# Substitutions in a nanobody against a bacterial ParE-like toxin domain

Target, a ParE-like toxin domain protein from a bacterial type II toxin-antitoxin system: MRLLETAKFQRLRKRLKDRQEHDALKEAVLRILEDPSAGKKLKGEFKDLLSYRFQVRGRARRLIYKRDGDTITLLSFGPRQGVYK

Starting nanobody: QVQLQESGGGLVQAGGSLRLSCAASGRTSSLYAMGWFRKAPGKEREFVAAIFLSLDVAYYADSVKGRFAFSRDNAKNTVYLQMNSLKPEDTAVYYCVAILPSSYSVNEPSEVNYWGQGTQVTVSS

This is the structural model for those sequences.
């Protein structure tokens, strides 16, 4: 098992100030590690990516990741709008 | 350049608990992961658990999932393995391990960069 972060993912993660946001992100990553197929496959130009839904204080968030064999790459997270940029 | 010191092994009855500790010293700031492997007599070294240090997220072998819990003291460069509901098949020498970014794989013995001395865990039936 390899767990990688893109530069974008690292920037987004380091900008989190709120503990509930950090804890929710960690829980989402834990679920992906337990079941790498848990996310929904995206369509169109992002068809090689998966999106895992989670919540922070009732607000919807997405964790965008890629699975390639035994490697998981964390690409982005946040509100649905803009998460793919 | 990284030294690992395990403690907490011993003899315990089936169903019991033990807590392993591993203190890391030396050039620890660039580690990718820390974890645990074990070796039982007549078996190959096997992955038990690891923590990805950047995200502070643990990953477990299926055989220990739900029974073992990984934790970490951020201030002390120390990791812990809480082992509950122990079974005779958990009997092994447990090794603390550290992994550099160049390796990336946490569950392959050949990719481990640093091994501790090992601590014996014996679970009697």
């Amino acid at each position: 098992m390899r767990l990688l972060e893109t530069a974008k993912f690292q920037r987004l993660r380091k900008r989190l100030k709120d503990r509930q946001e950090h804890d929710a992100l960690k829980e989402a990553v834990l679920r992906i590690l337990e079941d790498p197929s848990a996310g929904k496959k995206l369509k169109g130009e992002f068809k090689d990516l998966l999106s895992y839904r989670f919540q922070v204080r009732g607000r919807a968030r997405r964790l965008i990741y890629k699975r390639d064999g035994d490697t998981i790459t964390l690409l982005s997270f946040g509100p649905r709008q803009g998460v793919y940029k | 350049q990284v030294q690992l010191q395990e403690s907490g092994g011993g003899l315990v009855q089936a169903g019991g608990s033990l807590r392993l500790s591993c203190a890391a010293s030396g050039r620890t700031s660039s580690l990718y992961a820390m974890g645990w492997f074990r070796k039982a007599p007549g078996k190959e070294r096997e992955f038990v658990a690891a923590i990805f240090l950047s995200l502070d997220v643990a990953y477990y072998a299926d055989s220990v999932k739900g029974r073992f819990a990984f934790s970490r003291d951020n201030a002390k460069n120390t990791v812990y393995l809480q082992m509950n509901s122990l079974k005779p098949e958990d009997t092994a020498v447990y090794y603390c391990v550290a992994i550099l970014p160049s390796s990336y794989s946490v569950n392959e013995p050949s990719e481990v960069n640093y091994w501790g001395q090992g601590t014996q865990v014996t679970v009697s039936s």

The starting site spanned the target's N-terminal strand and nearby helices. From the binder's CDR2, Phe52, Leu55, Val57 and Tyr59 covered a largely nonpolar surface including target Met1, Leu3, Val29, Leu30 and Leu33. Binder Ser54 hydrogen-bonded to target Glu5 and Arg13, and binder Asp56 formed a salt bridge with target Lys26. Tyr32 in CDR1 and Val106 and Asn107 in CDR3 hydrogen-bonded to the target's N-terminal backbone.

All structures and binding effects here were predicted by computation, not measured in a laboratory. Residues are numbered sequentially along each chain, without an antibody numbering scheme. Each step modified the parent sequence, meaning the best design up to that point.

## Step 1: tryptophan in place of Phe52

The prediction for tryptophan in place of Phe52 was a setback. The phenylalanine had rested on target Leu3 and Leu33, and the larger indole kept both while reaching target Met1. Binder Asp56 also gained packing on target Lys26. These added contacts did not explain the decline, and Phe52 stayed.

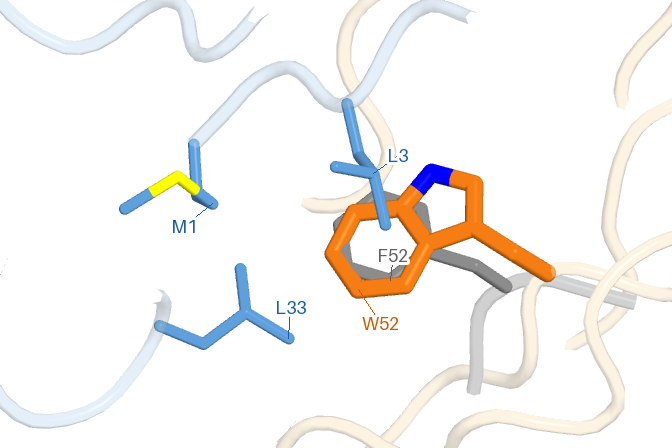
Tryptophan in place of Phe52 near target Met1, Leu3 and Leu33, with the old side chain gray, the new one orange and target residues blue. Here and below, any dashes link polar atoms that lie close in one sampled model; some don't hold up in repeat predictions, and the text doesn't count them.

## Step 2: threonine in place of Tyr104

On the modelled result, threonine in place of Tyr104 seemed to help binding. The CDR3 tyrosine had lain against target Arg2, which the threonine only grazed, while binder Tyr32 and Phe52 now packed against that arginine. Removing the bulky ring may have let the neighboring loops settle closer. Thr104 entered the parent sequence.

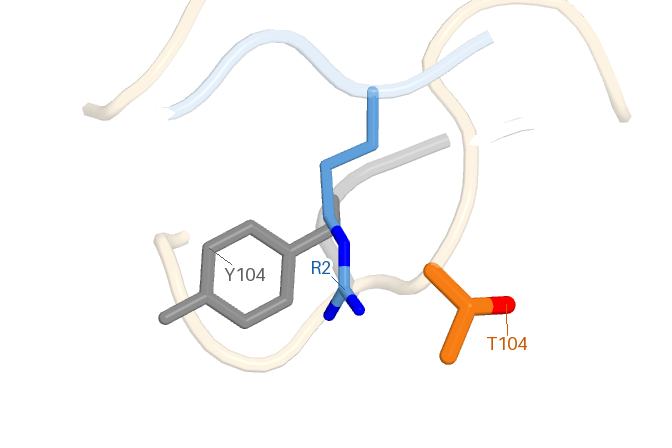
Threonine in place of Tyr104 beside target Arg2, with the old binder laid onto the new pose.

## Step 3: tryptophan in place of Leu55

Introducing tryptophan in place of Leu55 was predicted to lower binding. The indole retained leucine's contacts with target Leu3, Glu5 and Arg13 and extended to Phe9, Leu25, Val29 and Leu74. However, binder Ser54 lost its hydrogen bonds to target Glu5 and Arg13, and binder Val57 shifted from target Val29 to Leu33. The ring probably fitted only by displacing its neighbors, and it was not kept.

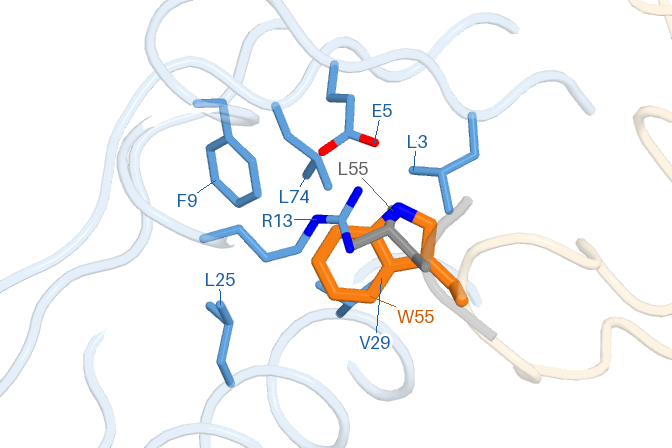
Tryptophan in place of Leu55 among target Leu3, Glu5, Phe9, Arg13, Leu25, Val29 and Leu74.

## Step 4: isoleucine in place of Leu55

Relative to the parent sequence, isoleucine in place of Leu55 strengthened the computed association. The side chain left target Leu3 and Glu5, stayed against Arg13 and met Phe9 and Val29 on the helices. Its different branching seemed to reach this nonpolar patch without tryptophan's bulk. Binder Tyr32 and Phe52 lost their packing on target Arg2, and binder Val106 its packing on target Met1, yet Ile55 was carried forward.

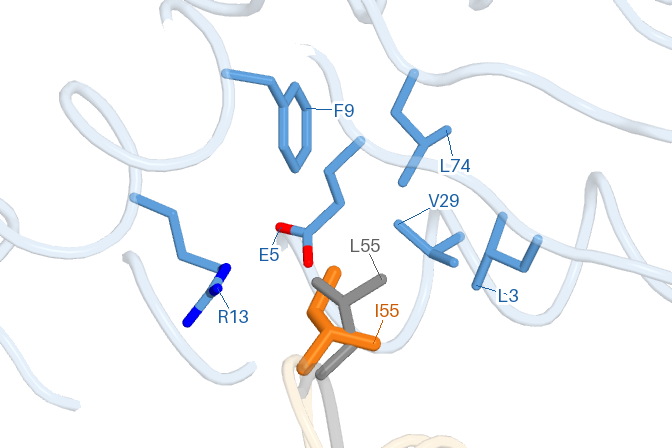
Isoleucine in place of Leu55 among target Leu3, Glu5, Phe9, Arg13 and Val29.

## Step 5: isoleucine in place of Phe52

With isoleucine in place of Phe52, the variant was predicted to be a much weaker binder than the parent sequence. No reliable binding pose emerged. Together with the tryptophan result, this suggested that target Leu3 and Leu33 suited a flat ring of phenylalanine's size. Phe52 remained.

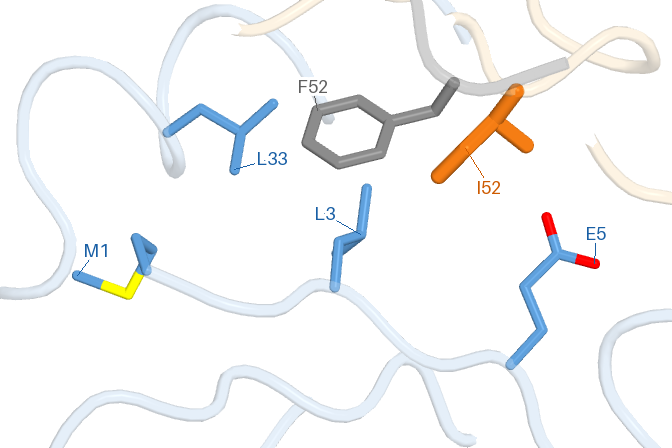
Isoleucine in place of Phe52 near target Met1, Leu3, Glu5 and Leu33.

## Step 6: isoleucine in place of Val106

Isoleucine in place of Val106 came out as a neutral change in the prediction. The backbone hydrogen bond to target Met1 persisted, as suits a bond that needs no particular side chain. Added packing on that methionine brought no clear benefit, so Val106 stayed.

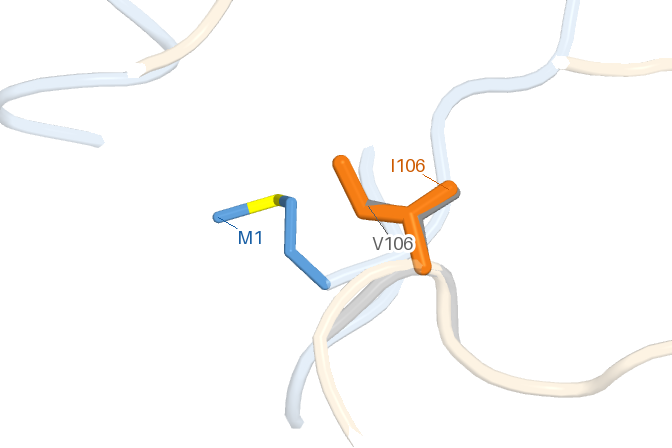
Isoleucine in place of Val106 beside target Met1.

## Step 7: histidine, tryptophan, phenylalanine and glycine at 32, 52, 57 and 59

Histidine in place of Tyr32, tryptophan in place of Phe52, phenylalanine in place of Val57 and glycine in place of Tyr59 together seemed to hurt modelled binding badly. The complex could not be placed with confidence. The set removed the tyrosine that bonded to the target's Leu3 backbone, enlarged side chains on the nonpolar surface and stripped the cover from target Met1 and Leu33. No single substitution could be blamed, and none was retained.

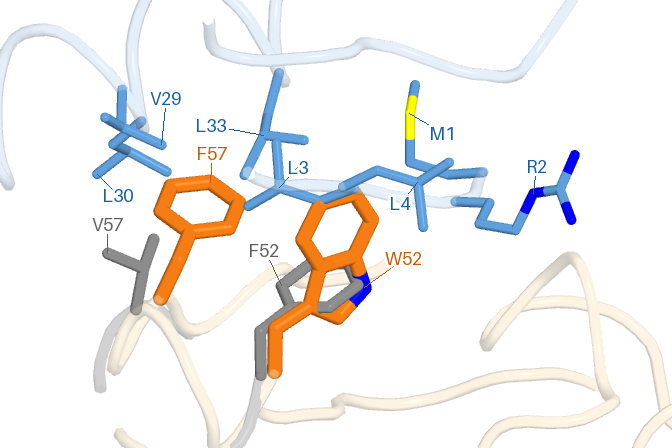
Tryptophan in place of Phe52 and phenylalanine in place of Val57, laid onto the earlier pose near target Met1, Leu3, Val29, Leu30 and Leu33.

## Step 8: asparagine in place of Ser54

Putting asparagine in place of Ser54 was expected to reduce binding. The backbone hydrogen bond to target Arg13 survived, but the serine hydroxyl's bonds to target Glu5 and Arg13 disappeared. The amide apparently offered nothing in exchange, and the parent sequence was unchanged.

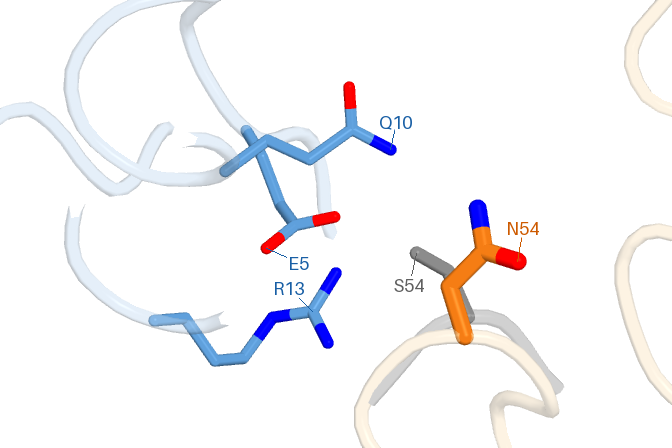
Asparagine in place of Ser54 near target Glu5, Gln10 and Arg13.

## Step 9: tyrosine, glycine, glutamine and arginine at 54, 100, 103 and 108

Against the parent sequence, tyrosine in place of Ser54, glycine in place of Leu100, glutamine in place of Ser103 and arginine in place of Glu108 jointly strengthened the predicted association. Tyr54 also gave up the serine's side-chain bonds, but it hydrogen-bonded to the target's Leu3 backbone, packed on Leu3 and Glu5, and kept the backbone bond to Arg13.

In CDR3, Gln103 packed on target Leu4, whereas the serine had only brushed target Arg2. Position 100 had no lasting target contact before or after, and Arg108 came just within reach of target Asp70. Binder Ser105 gained a hydrogen bond to that aspartate and Val106 regained packing on target Met1, while binder Asp56 lost its backbone bond to target Lys26. All four substitutions were carried forward, with the credit belonging to the set.

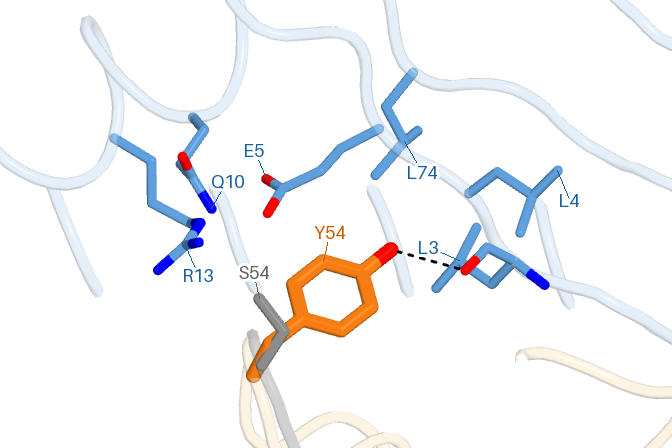
Tyrosine in place of Ser54 near target Leu3, Leu4, Glu5 and Arg13.

## Step 10: aspartate in place of Val57

The variant with aspartate in place of Val57 was modelled as a far weaker binder. It yielded no trustworthy pose. Valine had nestled against target Lys26, Val29 and Leu30, and burying a carboxylate on this mostly nonpolar helix face was probably costly despite the nearby lysine. Val57 was kept.

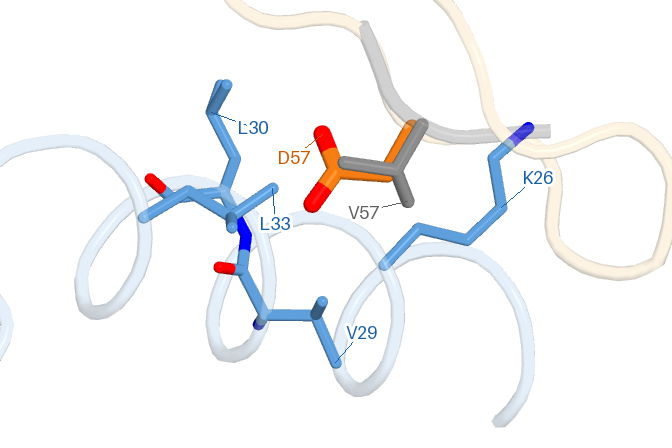
Aspartate in place of Val57, laid onto the earlier pose near target Lys26, Val29, Leu30 and Leu33.

## Step 11: valine, tryptophan, isoleucine and leucine at 52, 56, 58 and 105

Valine in place of Phe52, tryptophan in place of Asp56, isoleucine in place of Ala58 and leucine in place of Ser105 amounted to a large predicted setback. No dependable complex was obtained. The set removed the ring over target Leu3 and Leu33, the charge paired with target Lys26 and the hydroxyl bonded to target Asp70. It also added bulk where alanine had skimmed target Leu30 and Leu33. These effects could not be separated, and the set was dropped.

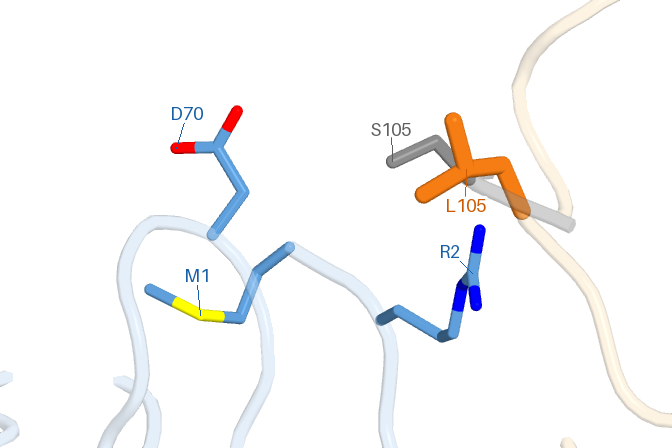
Leucine in place of Ser105 near target Met1, Arg2 and Asp70.

## Step 12: serine, leucine, tyrosine and glutamate at 54, 55, 104 and 108

Serine in place of Tyr54, leucine in place of Ile55, tyrosine in place of Thr104 and glutamate in place of Arg108, all starting residues, appeared to hurt computed binding greatly. Ser54 recovered its bonds to target Glu5 and Arg13, but the tyrosine's hold on the strand was gone. Leu55 returned from target Phe9 and Val29 to Leu3 and Glu5. Tyr104 only grazed target Arg2, and Glu108 made no persistent contact.

Binder Gln103 traded packing on target Leu4 for a backbone bond to Arg2, and binder Asp56 regained its backbone bond to target Lys26. These hydrogen bonds evidently did not compensate. The result agreed with the earlier gains, and the parent sequence stood.

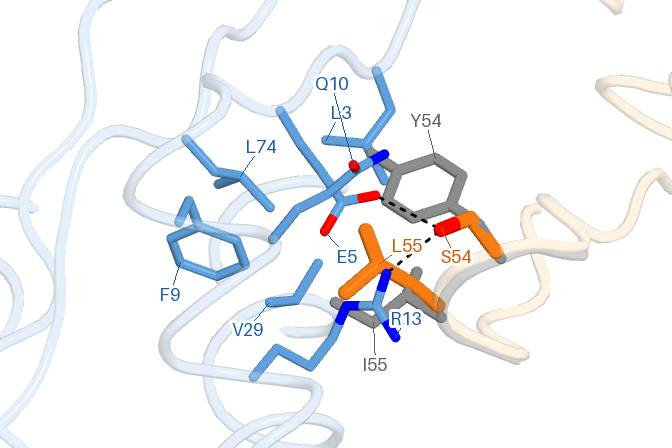
Leucine in place of Ile55 and serine in place of Tyr54 among target Leu3, Glu5, Phe9, Arg13 and Val29.

## Step 13: glutamine in place of Arg108

Introducing glutamine in place of Arg108 was predicted to leave binding about intact. The marginal contact with target Asp70 vanished, as did binder Ser105's hydrogen bond to it. Neither that bond nor the positive charge therefore seemed essential. With no gain, Arg108 stayed.

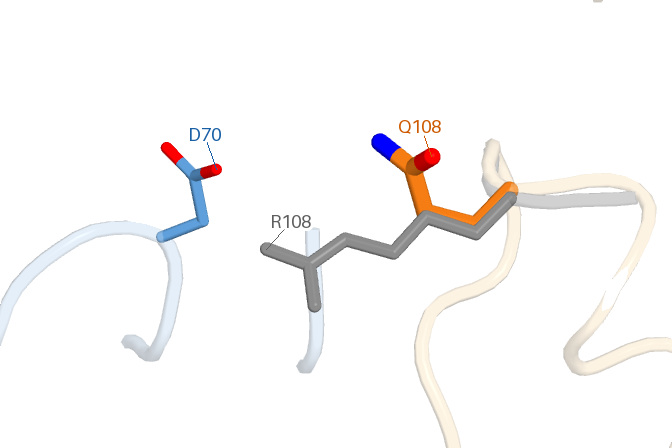
Glutamine in place of Arg108 near target Asp70.

## Step 14: glutamine in place of Val57

Compared with the parent sequence, glutamine in place of Val57 sharply weakened the modelled association. No credible pose was found. Because glutamine is uncharged, aspartate's charge was probably not the whole problem earlier: the surface at target Val29 and Leu30 seemed to disfavor polar groups generally. Val57 remained.

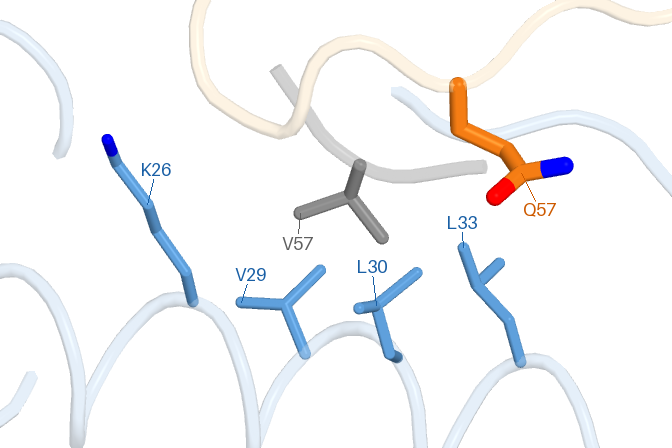
Glutamine in place of Val57 near target Lys26, Val29, Leu30 and Leu33.

## Step 15: glutamate in place of Ser105

The variant carrying glutamate in place of Ser105 was computed to be a much weaker binder. Its position on the target was uncertain. Losing the serine's bond to target Asp70 had been tolerated in step 13, so extra bulk or repulsion between the carboxylates was the likelier cause. Ser105 was retained.

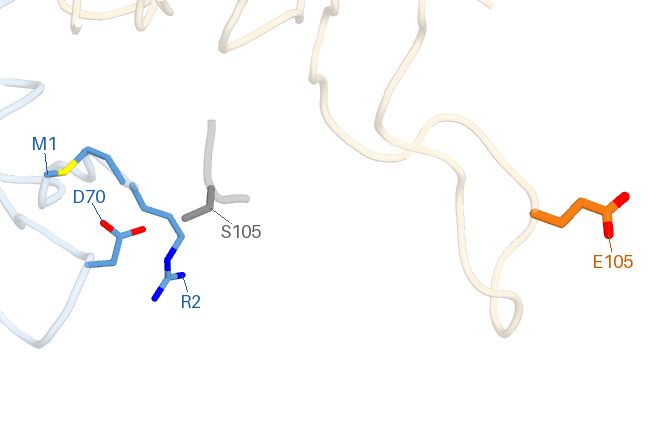
Glutamate in place of Ser105, laid onto the earlier pose near target Met1, Arg2 and Asp70.

## Step 16: leucine in place of Val57

Leucine in place of Val57 registered as a predicted setback. It kept target Val29 and Leu30 but exchanged Lys26 for Leu33. Binder Ile55 lost its packing on target Phe9, and binder Asp56 its packing on target Lys26. A regained backbone bond from Asp56 to that lysine and new packing of binder Tyr54 on target Arg13 did not make up the difference. The longer side chain probably nudged CDR2 out of its fit, and Val57 stayed.

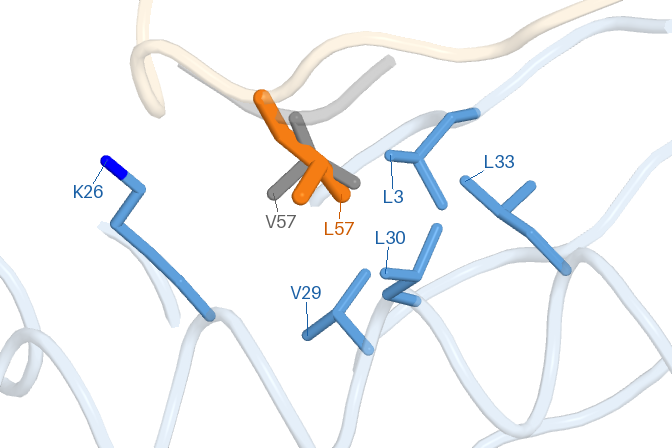
Leucine in place of Val57 near target Leu3, Lys26, Val29, Leu30 and Leu33.

## Step 17: phenylalanine in place of Tyr32

In the prediction, phenylalanine in place of Tyr32 seemed to hurt binding severely. Without the hydroxyl, the hydrogen bond to the target's Leu3 backbone was lost, and the nanobody adopted a different pose with the ring against target Leu3, Leu4 and Glu5. That bond likely helped fix the binder's orientation. Tyr32 was kept.

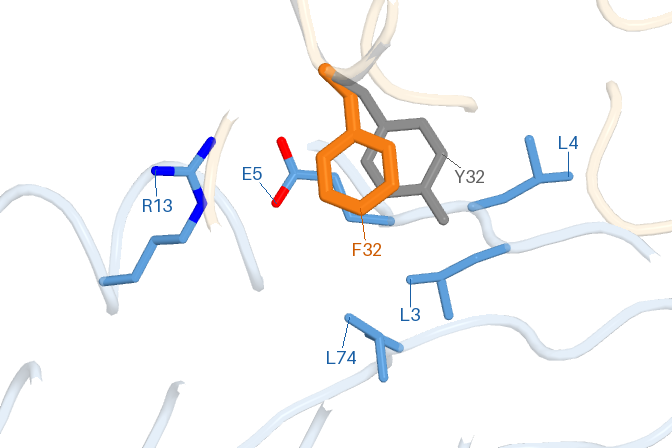
Phenylalanine in place of Tyr32 near target Leu3, Leu4 and Glu5, with the old binder laid onto the new pose.

## Step 18: aspartate, serine, leucine and arginine at 32, 54, 57 and 107

Introducing aspartate in place of Tyr32, serine in place of Tyr54, leucine in place of Val57 and arginine in place of Asn107 was predicted to lower binding steeply. No convincing pose resulted. The tyrosines that bonded to the target's Leu3 backbone were gone, as was the asparagine that bonded to its Met1 backbone, and Leu57 had already fared worse alone. Individual shares were unresolved, and none was adopted.

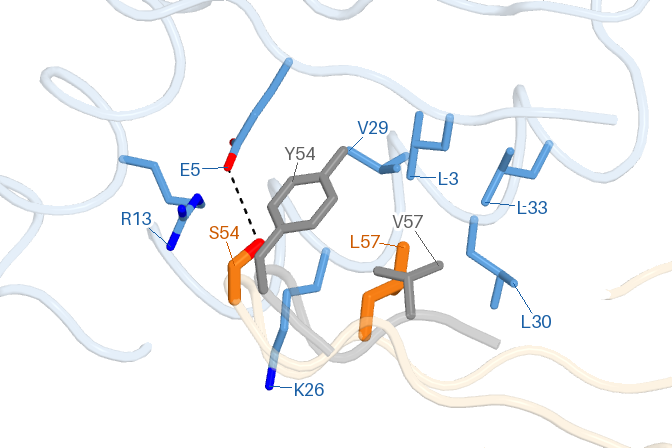
Leucine in place of Val57 and serine in place of Tyr54 near target Leu3, Glu5, Arg13, Lys26, Val29 and Leu30.

## The resulting design

The best design came from step 9: QVQLQESGGGLVQAGGSLRLSCAASGRTSSLYAMGWFRKAPGKEREFVAAIFLYIDVAYYADSVKGRFAFSRDNAKNTVYLQMNSLKPEDTAVYYCVAIGPSQTSVNRPSEVNYWGQGTQVTVSS

It differed from the start by Tyr54, Ile55, Gly100, Gln103, Thr104 and Arg108. Its predicted binding was far better than the starting nanobody's, and its interface was modelled with confidence.

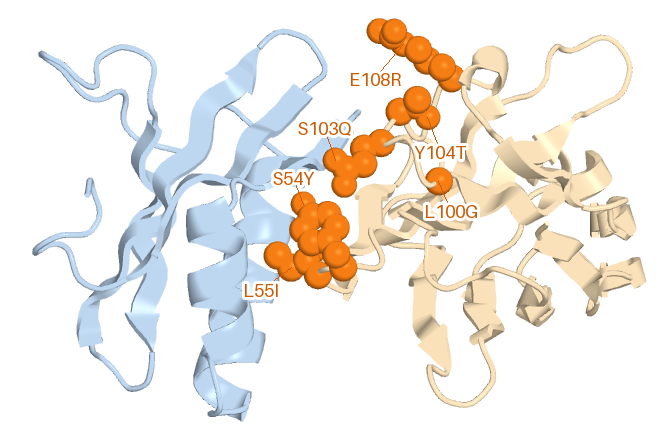
The whole final complex, with the target pale blue, the binder pale orange and side chains that differ from the start as orange spheres.

## What the predictions favored on this target

The predictions favored hydrogen bonds to the target's N-terminal backbone alongside closely fitted nonpolar packing. Binder Tyr32 needed its hydroxyl for the target's Leu3 backbone. Tyr54 bonded there too, though its benefit was seen only in combination. Binder Val106 and Asn107 held the target's Met1 backbone, with isoleucine tolerated at 106.

On the nonpolar surface, the preferred binder residues were phenylalanine at 52 for target Leu3 and Leu33, isoleucine at 55 for target Phe9 and Val29, and valine at 57 for target Val29 and Leu30. Binder Tyr59 and the Asp56 salt bridge to target Lys26 accompanied them, although neither was tested alone. In CDR3, threonine was preferred to tyrosine at 104 and serine to glutamate at 105, while 108 accepted arginine or glutamine.

The predictions argued against tryptophan at 52 or 55, loss of the ring at 52, asparagine at 54, polar or longer side chains at 57, and a carboxylate at 105 facing target Asp70. Extra contacts were no guarantee of better predicted binding, particularly when they displaced neighboring residues.